# Side-chain replacements in a minibinder for FlgA

The target was the flagella basal body P-ring formation protein FlgA C-terminal domain-containing protein from Pseudomonadota.

Target sequence: MRGPLALLAALAVIAPAQAHRGHDSLAVVTLADGKVTVSHRFEAHDIEPALAKIAPQAQTSLDDPAAMAALRSYIQRRFVLTIDGKPVPLTYATTDLSHAEVRIDYTGRAPRKPKSVAIRSTVLTDVYRGQVNQVNVRQGNVVKSLTLRGAGTGSVTLG

Starting minibinder: MSPALRAEAEKAIEQYRRFLLIFEDYLEKNGGVIDPDSFHGKYFAAKFRRFRDRFESIRRRAQ

Predicted complex (target, then binder):
């Protein structure tokens, strides 16, 4: 057991780091057929350490069900979707863990021909000072983008 | 080793592999450096320590 860990030697101190460039997330909001899907995408090396603050009573691990449940609730509280002036309740659908990306999907109901989408996202702004929350709103071939910081409010008009 | 302990070890190895991919991705995106006093530096050190302790516990219980 110790042999494989020793070979990875990842506990060795490395020279002081240059500043990390910044912390970004992406939320892809897809509107189709009276339905909306919100796919939240995070770098695993940003979201897993953030669990220490988001889920202080759970393990700081993407493998801990209690931590992931707290993360899902945290996202629901900090990402607010309004379509045509009406708040959209979002329901957790699935989590997909890739090599370097964590994807957490939610679904909700939407008008079949939505005209406006308003978003407030403060996800991870309480963890990282430089957090940028990017949002792509997709309907068919139309893509509209928002870049949210701080108070994190924006809107787009759909055709 | 008992079947339960073997299953525990296999799960620990799988989780460690995923953690190493997270660490490798961080190093790649951060120029191959870690500040040990930074938020990320402390996170990685703690995770490596926890995996070490977990594997040692499994090893001791397998004797």
């Amino acid at each position: 057991m110790r042999g494989p860990l020793a070979l990875l030697a990842a506990l060795a101190v490395i020279a002081p780091a240059q500043a990390h460039r910044g912390h970004d997330s992406l939320a892809v909001v897809t509107l189709a057929d009276g339905k909306v899907t919100v796919s939240h995408r995070f770098e695993a090396h940003d979201i897993e350490p953030a669990l220490a603050k988001i889920a202080p009573q759970a393990q700081t691990s993407l493998d801990d069900p209690a931590a992931m449940a707290a993360l899902r609730s945290y996202i629901q509280r900090r990402f607010v979707l309004t379509i045509d002036g009406k708040p959209v309740p979002l329901t957790y659908a699935t989590t997909d863990l890739s090599h370097a990306e964590v994807r957490i999907d939610y679904t909700g109901r939407a008008p079949r021909k939505p005209k406006s989408v308003a978003i407030r996202s403060t996800v991870l702004t309480d963890v990282y000072r430089g957090q940028v929350n990017q949002v792509n709103v997709r309907q068919g071939n139309v893509v509209k983008s928002l870049t949210l910081r701080g108070a994190g409010t924006g809107s787009v008009t759909l055709g | 080793m008992s079947p339960a302990l073997r299953a525990e070890a296999e799960k620990a190895i799988e989780q460690y592999r995923r953690f190493l991919l997270i660490f490798e991705d961080y190093l790649e995106k951060n120029g191959g450096v870690i500040d040990p006093d930074s938020f990320h530096g402390k996170y990685f050190a703690a995770k490596f320590r926890r995996f070490r302790d977990r594997f040692e516990s499994i090893r001791r219980r397998a004797q």

All structures and effects on binding described here were computed predictions, and none was measured.

## I34->L

The first mutant replaced I34, a binder loop residue that made no consistent contact with the target. Its expected binding was about the same as that of the starting sequence, which remained the working design. The binder settled a little differently, but L34 found no lasting partner either. Exchanging similar hydrophobic side chains away from the interface probably left little to gain or lose.

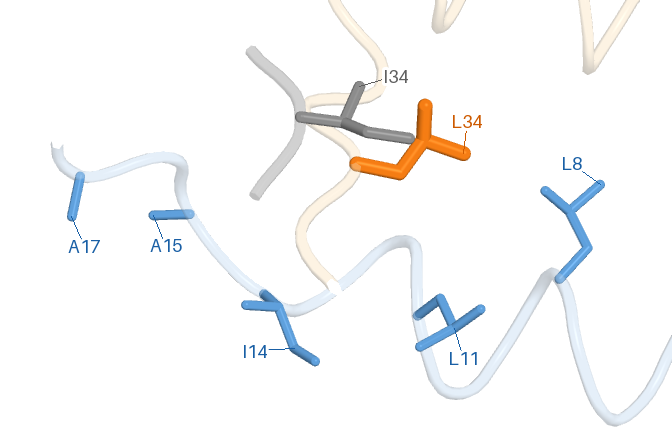
I34->L near target L8, L11, I14, A15 and A17, with the old side chain in gray, the new one in orange and target residues in blue. Dashes in these pictures mark polar contacts in a single prediction; some don't hold up in repeat predictions, and the text doesn't count them.

## A9->N and E56->K

Binder A9, in helix 1, only grazed target M1, and E56, in helix 2, had no regular contact with the target. With both replaced, the mutant was expected to be neither a stronger nor a weaker binder, and it was set aside. N9 and K56 both stayed clear of the target, which probably explained why even a charge reversal went unnoticed.

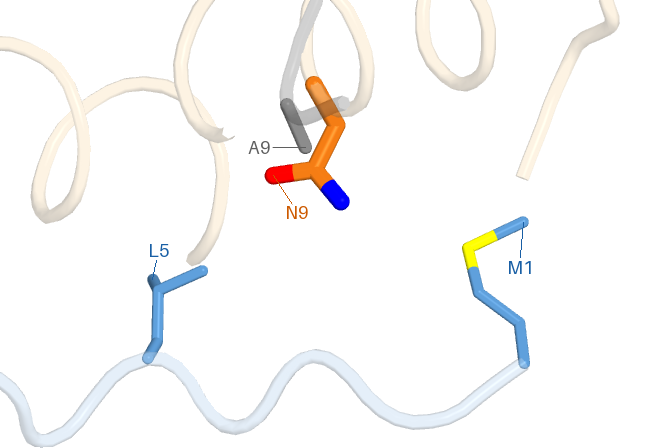
A9->N shown with target M1 and L5.

## D25->H and F51->Y

In helix 1, binder D25 hydrogen-bonded to target H45 and lay against both H45 and A100, with its negative charge close to that of target E43. F51, in helix 2, had no persistent target contact.

The double mutant was expected to be a stronger binder and became the working design. In a somewhat shifted pose, H25 hydrogen-bonded to E43 and still rested on A100, while Y51 brushed target D63. Histidine can donate a hydrogen bond to a carboxylate, so a repulsion had plausibly become an attraction. The replacements came together, however, and the gain could not be assigned to either alone.

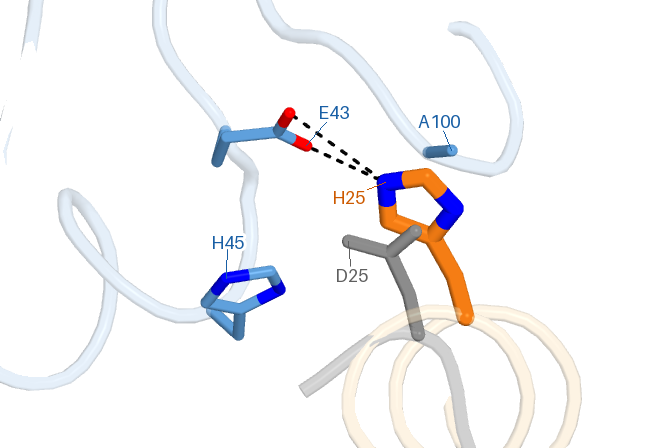
D25->H shown with target E43, H45 and A100.

## F39->R

Binder F39, in helix 2, had its ring against target P49 and Y128. Arginine here gave what was expected to be a far weaker binder, so F39 was retained. The mutant could not be placed on the target with confidence, leaving the contacts of R39 unknown. Proline and tyrosine rings make good partners for a flat, nonpolar side chain, and a flexible, charged one was probably a poor substitute.

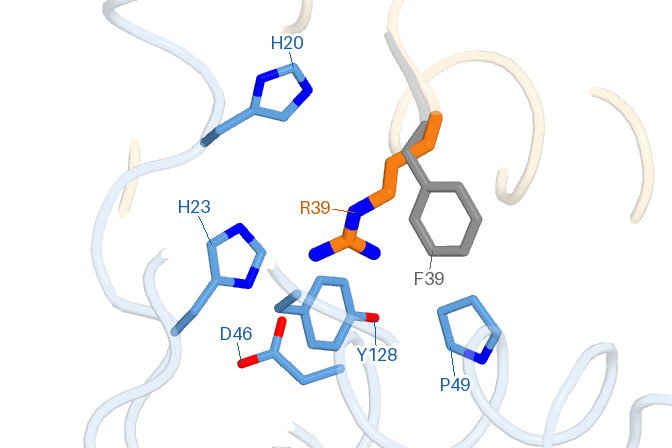
F39->R, laid onto the earlier design's pose, with target H20, H23, D46, P49 and Y128.

## L21->T

In the working design, L21 of binder helix 1 leaned on target H99. Threonine left the expected binding essentially unchanged and was not adopted. The binder moved somewhat, and the shorter T21 kept no dependable contact with the target. The contact between leucine and H99 therefore seemed to have been worth little.

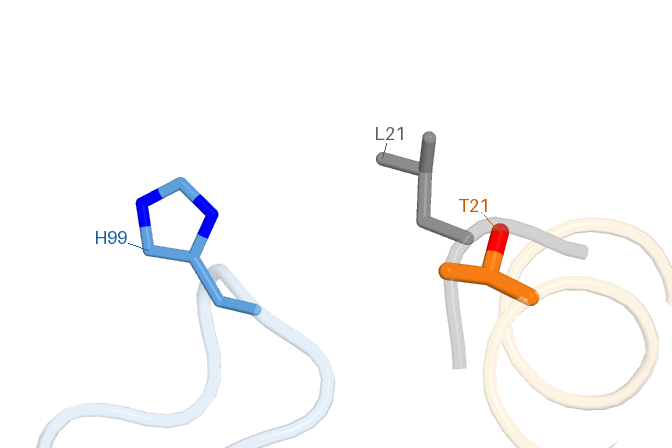
L21->T shown with target H99.

## D35->S and F39->Y

Binder D35, in the loop, lightly touched target A15 and A19, while F39 sat against target P49 and Y128. This mutant was expected to be a much weaker binder, and neither replacement was kept. No reliable bound arrangement emerged. The added hydroxyl of Y39 may have been hard to accommodate, or the loop may have depended on D35 for its shape, but the pair did not separate these possibilities.

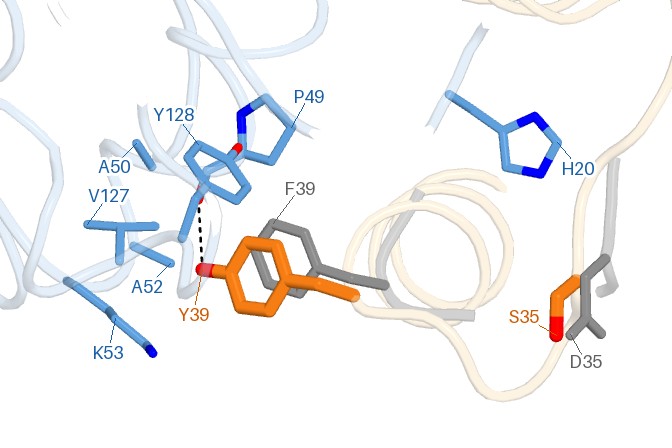
F39->Y and D35->S shown with target residues including H20, P49, V127 and Y128.

## H25->F and S38->T

Binder H25 hydrogen-bonded to target E43 and touched A100, whereas the loop residue S38 had no stable target contact. A far weaker binder was expected from the two replacements, and the working design stood.

The pose changed somewhat, with F25 lying against target E43, H45 and A100 and T38 still making no regular contact. Phenylalanine could not hydrogen-bond to E43 and may have crowded its carboxylate with a nonpolar ring. That was the likelier cause, although an effect of T38 on the loop was not excluded.

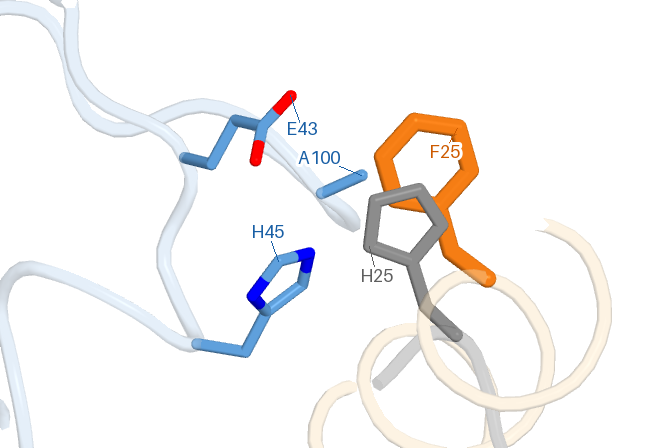
H25->F shown with target E43, H45 and A100.

## R18->Q

R18, in binder helix 1, formed a salt bridge with target D63. The glutamine mutant was expected to be a weaker binder and was dropped. Q18 held no consistent contact, and elsewhere binder H40 traded its packing against target H45 for contact with Y128. Being shorter and neutral, glutamine probably lacked both the reach and the charge to engage D63.

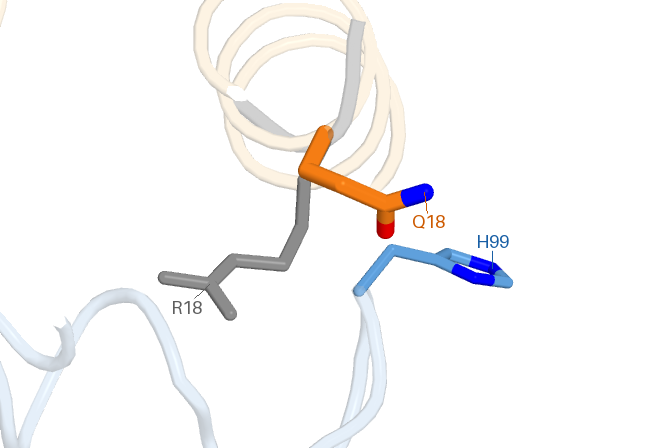
R18->Q shown with target H99, with the old binder laid onto the new pose.

## I22->Y

Binder I22, in helix 1, nestled against target A44 and H45. With tyrosine in its place, the mutant was expected to be a stronger binder, and it took over as the working design. Y22 kept the contact with A44, gave up H45 and reached target L62 and A100. The larger ring appeared to cover a nonpolar patch that isoleucine had only partly occupied.

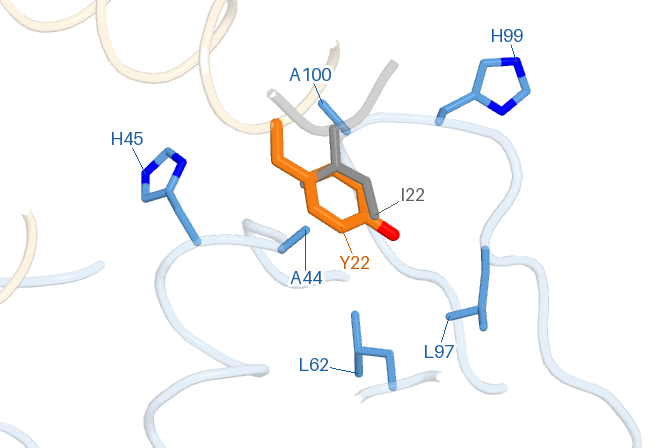
I22->Y shown with target A44, H45, L62, L97, H99 and A100.

## L21->R

By this stage, binder L21 made only glancing contact with target S98 and A100. The arginine mutant was expected to be a far stronger binder, and R21 was carried forward with H25, Y51 and Y22.

R21 itself merely skimmed target L97 and S98, too little to explain so large a change. The binder did reposition, however: its Y22 gained a hydrogen bond to the backbone of target L97, while its H40 lost one to the backbone of target H45. The benefit may have been indirect, through better seating of Y22. Threonine had made no difference here earlier, so simply removing leucine seemed an unlikely explanation.

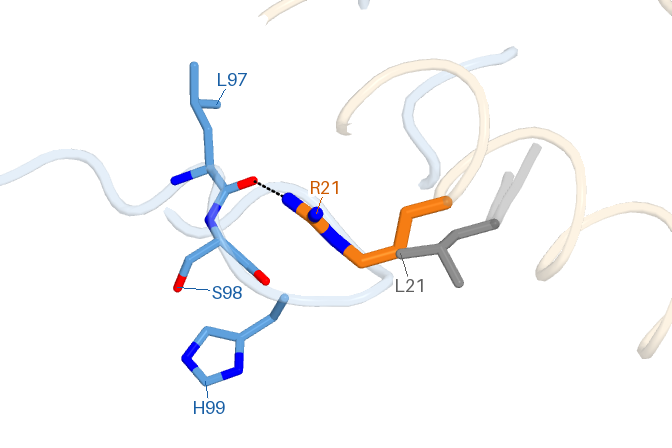
L21->R shown with target L97, S98 and H99.

## Q15->N

Q15, in binder helix 1, rested against target D63. Shortening it to asparagine produced an expected weaker binder, and Q15 stayed. N15 still touched D63, and binder Y51 even gained a hydrogen bond to that residue, so the contacts did not account for the loss. One possibility was that asparagine, which favors helices less than glutamine does, made helix 1 less stable.

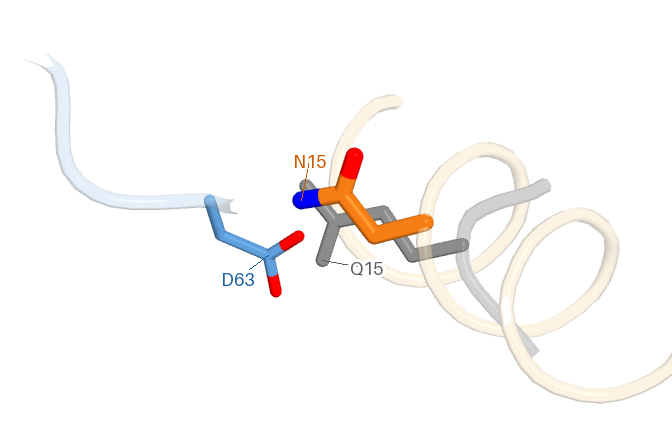
Q15->N shown with target D63.

## H40->Q

Binder H40, in helix 2, lay against target H45 and hydrogen-bonded to target D46. The mutant was expected to be a weaker binder than the working design, which kept its histidine.

Q40 still touched H45, but its hydrogen bond went to the backbone of target H20. As the binder adjusted, its Y22 picked up contact with target V102, and its Y43 with target A44. These additions apparently did not make up for losing the bond to the charged D46.

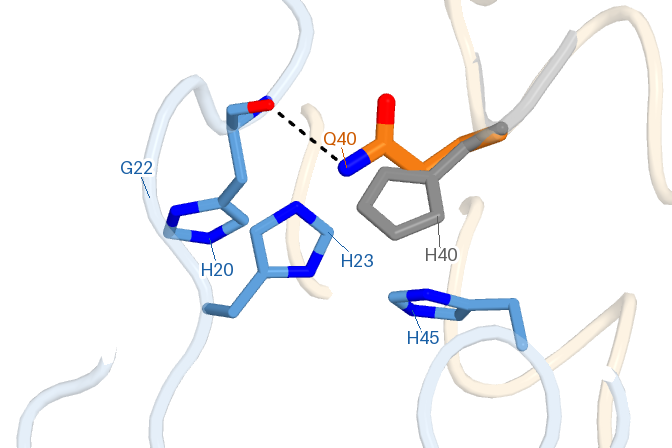
H40->Q shown with target H20, G22, H23 and H45, with the old binder laid onto the new pose.

## K47->E

K47, in binder helix 2, ran alongside target E48 and formed a salt bridge with it. Reversing the charge was expected to make a much weaker binder, and the lysine was retained. E47 sat close to E48, placing one carboxylate beside another. The large penalty probably combined the lost attraction with this new repulsion.

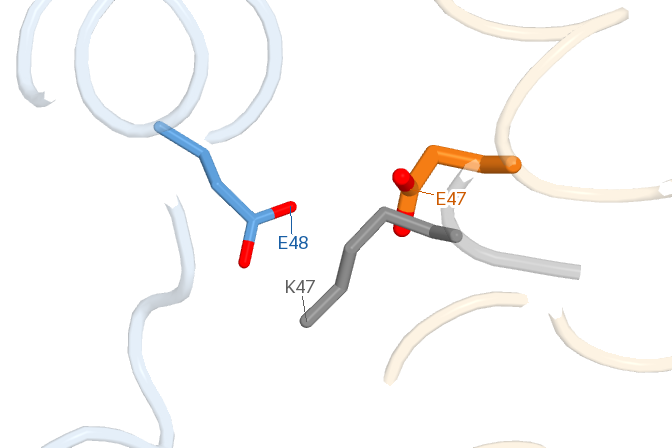
K47->E shown with target E48.

## K29->V

Binder K29, toward the end of helix 1, made a salt bridge with target E43. Valine yielded a mutant that was expected to be a weaker binder and was not taken further. V29 had only a faint contact with target H20. A short, uncharged side chain could not pair with E43, which was the likely source of the loss.

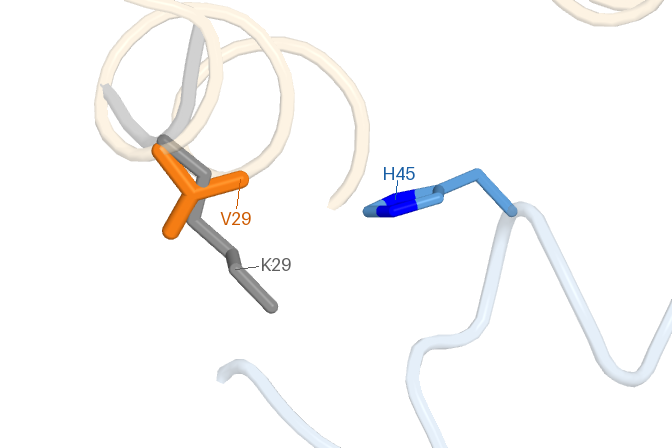
K29->V shown with target H45, with the old binder laid onto the new pose.

## R18->D and Y26->R

Both residues belonged to binder helix 1. R18 formed its salt bridge with target D63 and also touched target L97, while Y26 lay against target H45. The double mutant was expected to be a far weaker binder, and both replacements were discarded.

The binder adopted a different pose. D18 contacted the target's R21, while R26 lay along target E48, formed a salt bridge with it and hydrogen-bonded to the backbone of target T60. Aspartate would have been repelled by D63 in the original arrangement, and the ring against H45 was gone, so either replacement could have driven the move. The new polar contacts did not appear to compensate.

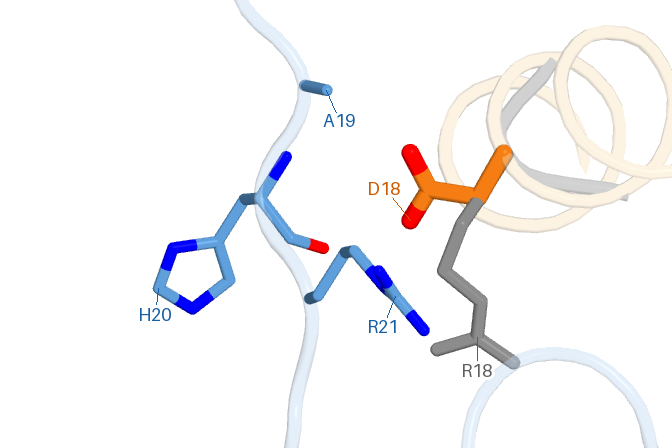
R18->D shown with target A19, H20 and R21, with the old binder laid onto the new pose.

## F39->I

In the working design, binder F39 now contacted target H23 as well as P49 and Y128. With isoleucine there, a weaker binder was expected, so F39 remained. I39 made no sustained contact with the target. Hydrophobicity alone seemed insufficient, probably because the shorter, branched side chain could not span the space between those rings.

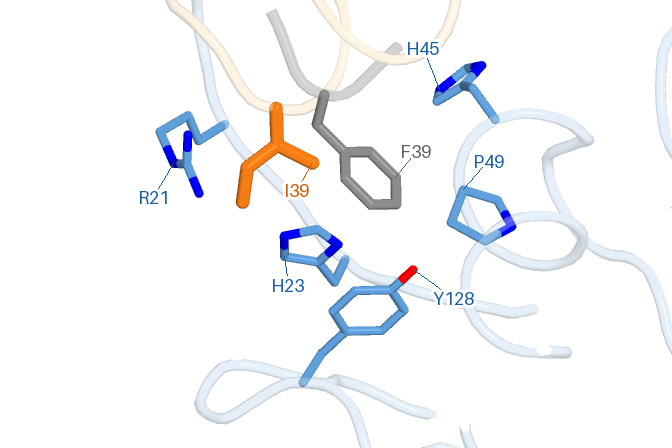
F39->I shown with target R21, H23, H45, P49 and Y128.

## F39->L

This mutant put leucine in place of the binder's F39 ring, which bridged target H23, P49 and Y128. It was expected to be a weaker binder and was not kept. L39 just reached Y128, and a new contact between binder V33 and target A15 did not offset the loss. Taken together, the mutants at this position suggested a need for a side chain that was large, flat and nonpolar.

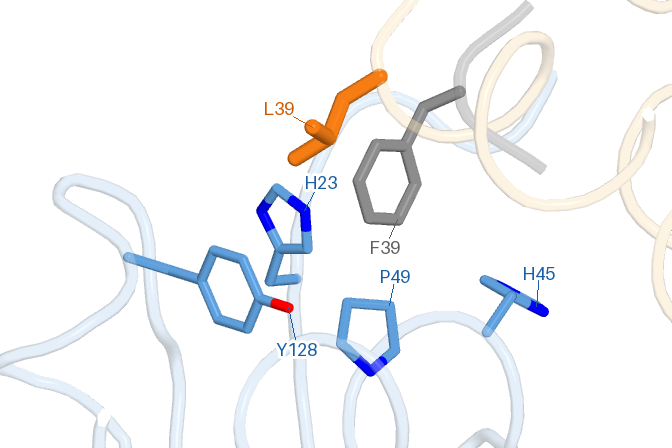
F39->L shown with target H23, H45, P49 and Y128.

## The final design and what the target favored

The best design carried L21->R, I22->Y, D25->H and F51->Y. It was expected to be a far stronger binder than the starting sequence, and its interface was predicted with confidence.

Final minibinder: MSPALRAEAEKAIEQYRRFLRYFEHYLEKNGGVIDPDSFHGKYFAAKFRRYRDRFESIRRRAQ

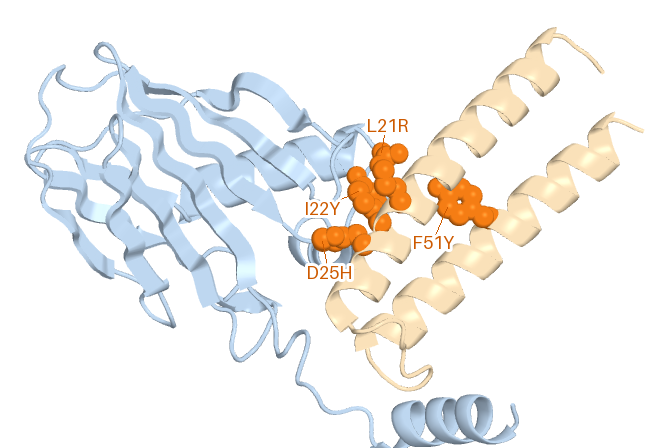
The whole final complex, with the target in pale blue, the binder in pale orange and the side chains that differ from the start as orange spheres.

The predictions favored a binder that met the target's acidic residues with positive charges or hydrogen-bond donors. Binder R18, K29 and K47 paired with target D63, E43 and E48, respectively, while binder H25 and H40 hydrogen-bonded to target E43 and D46. Glutamine was preferred to asparagine at binder position 15, beside D63.

Aromatic side chains supplied much of the packing. Binder Y22 covered target A44, L62 and A100 and bonded to the L97 backbone once arginine occupied binder position 21. At binder position 39, phenylalanine against target H23, P49 and Y128 outperformed every alternative tried. Binder Y26, Y43 and F44 gathered around target H45, with Y43 also touching P49 and hydrogen-bonding to E48, although none of them was replaced on its own.

The predictions argued against acidic side chains facing target E43, E48 or D63, against neutral replacements for the salt-bridging residues, and against aliphatic or charged substitutes for binder F39. More tentatively, because they were tried only in pairs, they also disfavored phenylalanine at binder position 25 and tyrosine at position 39.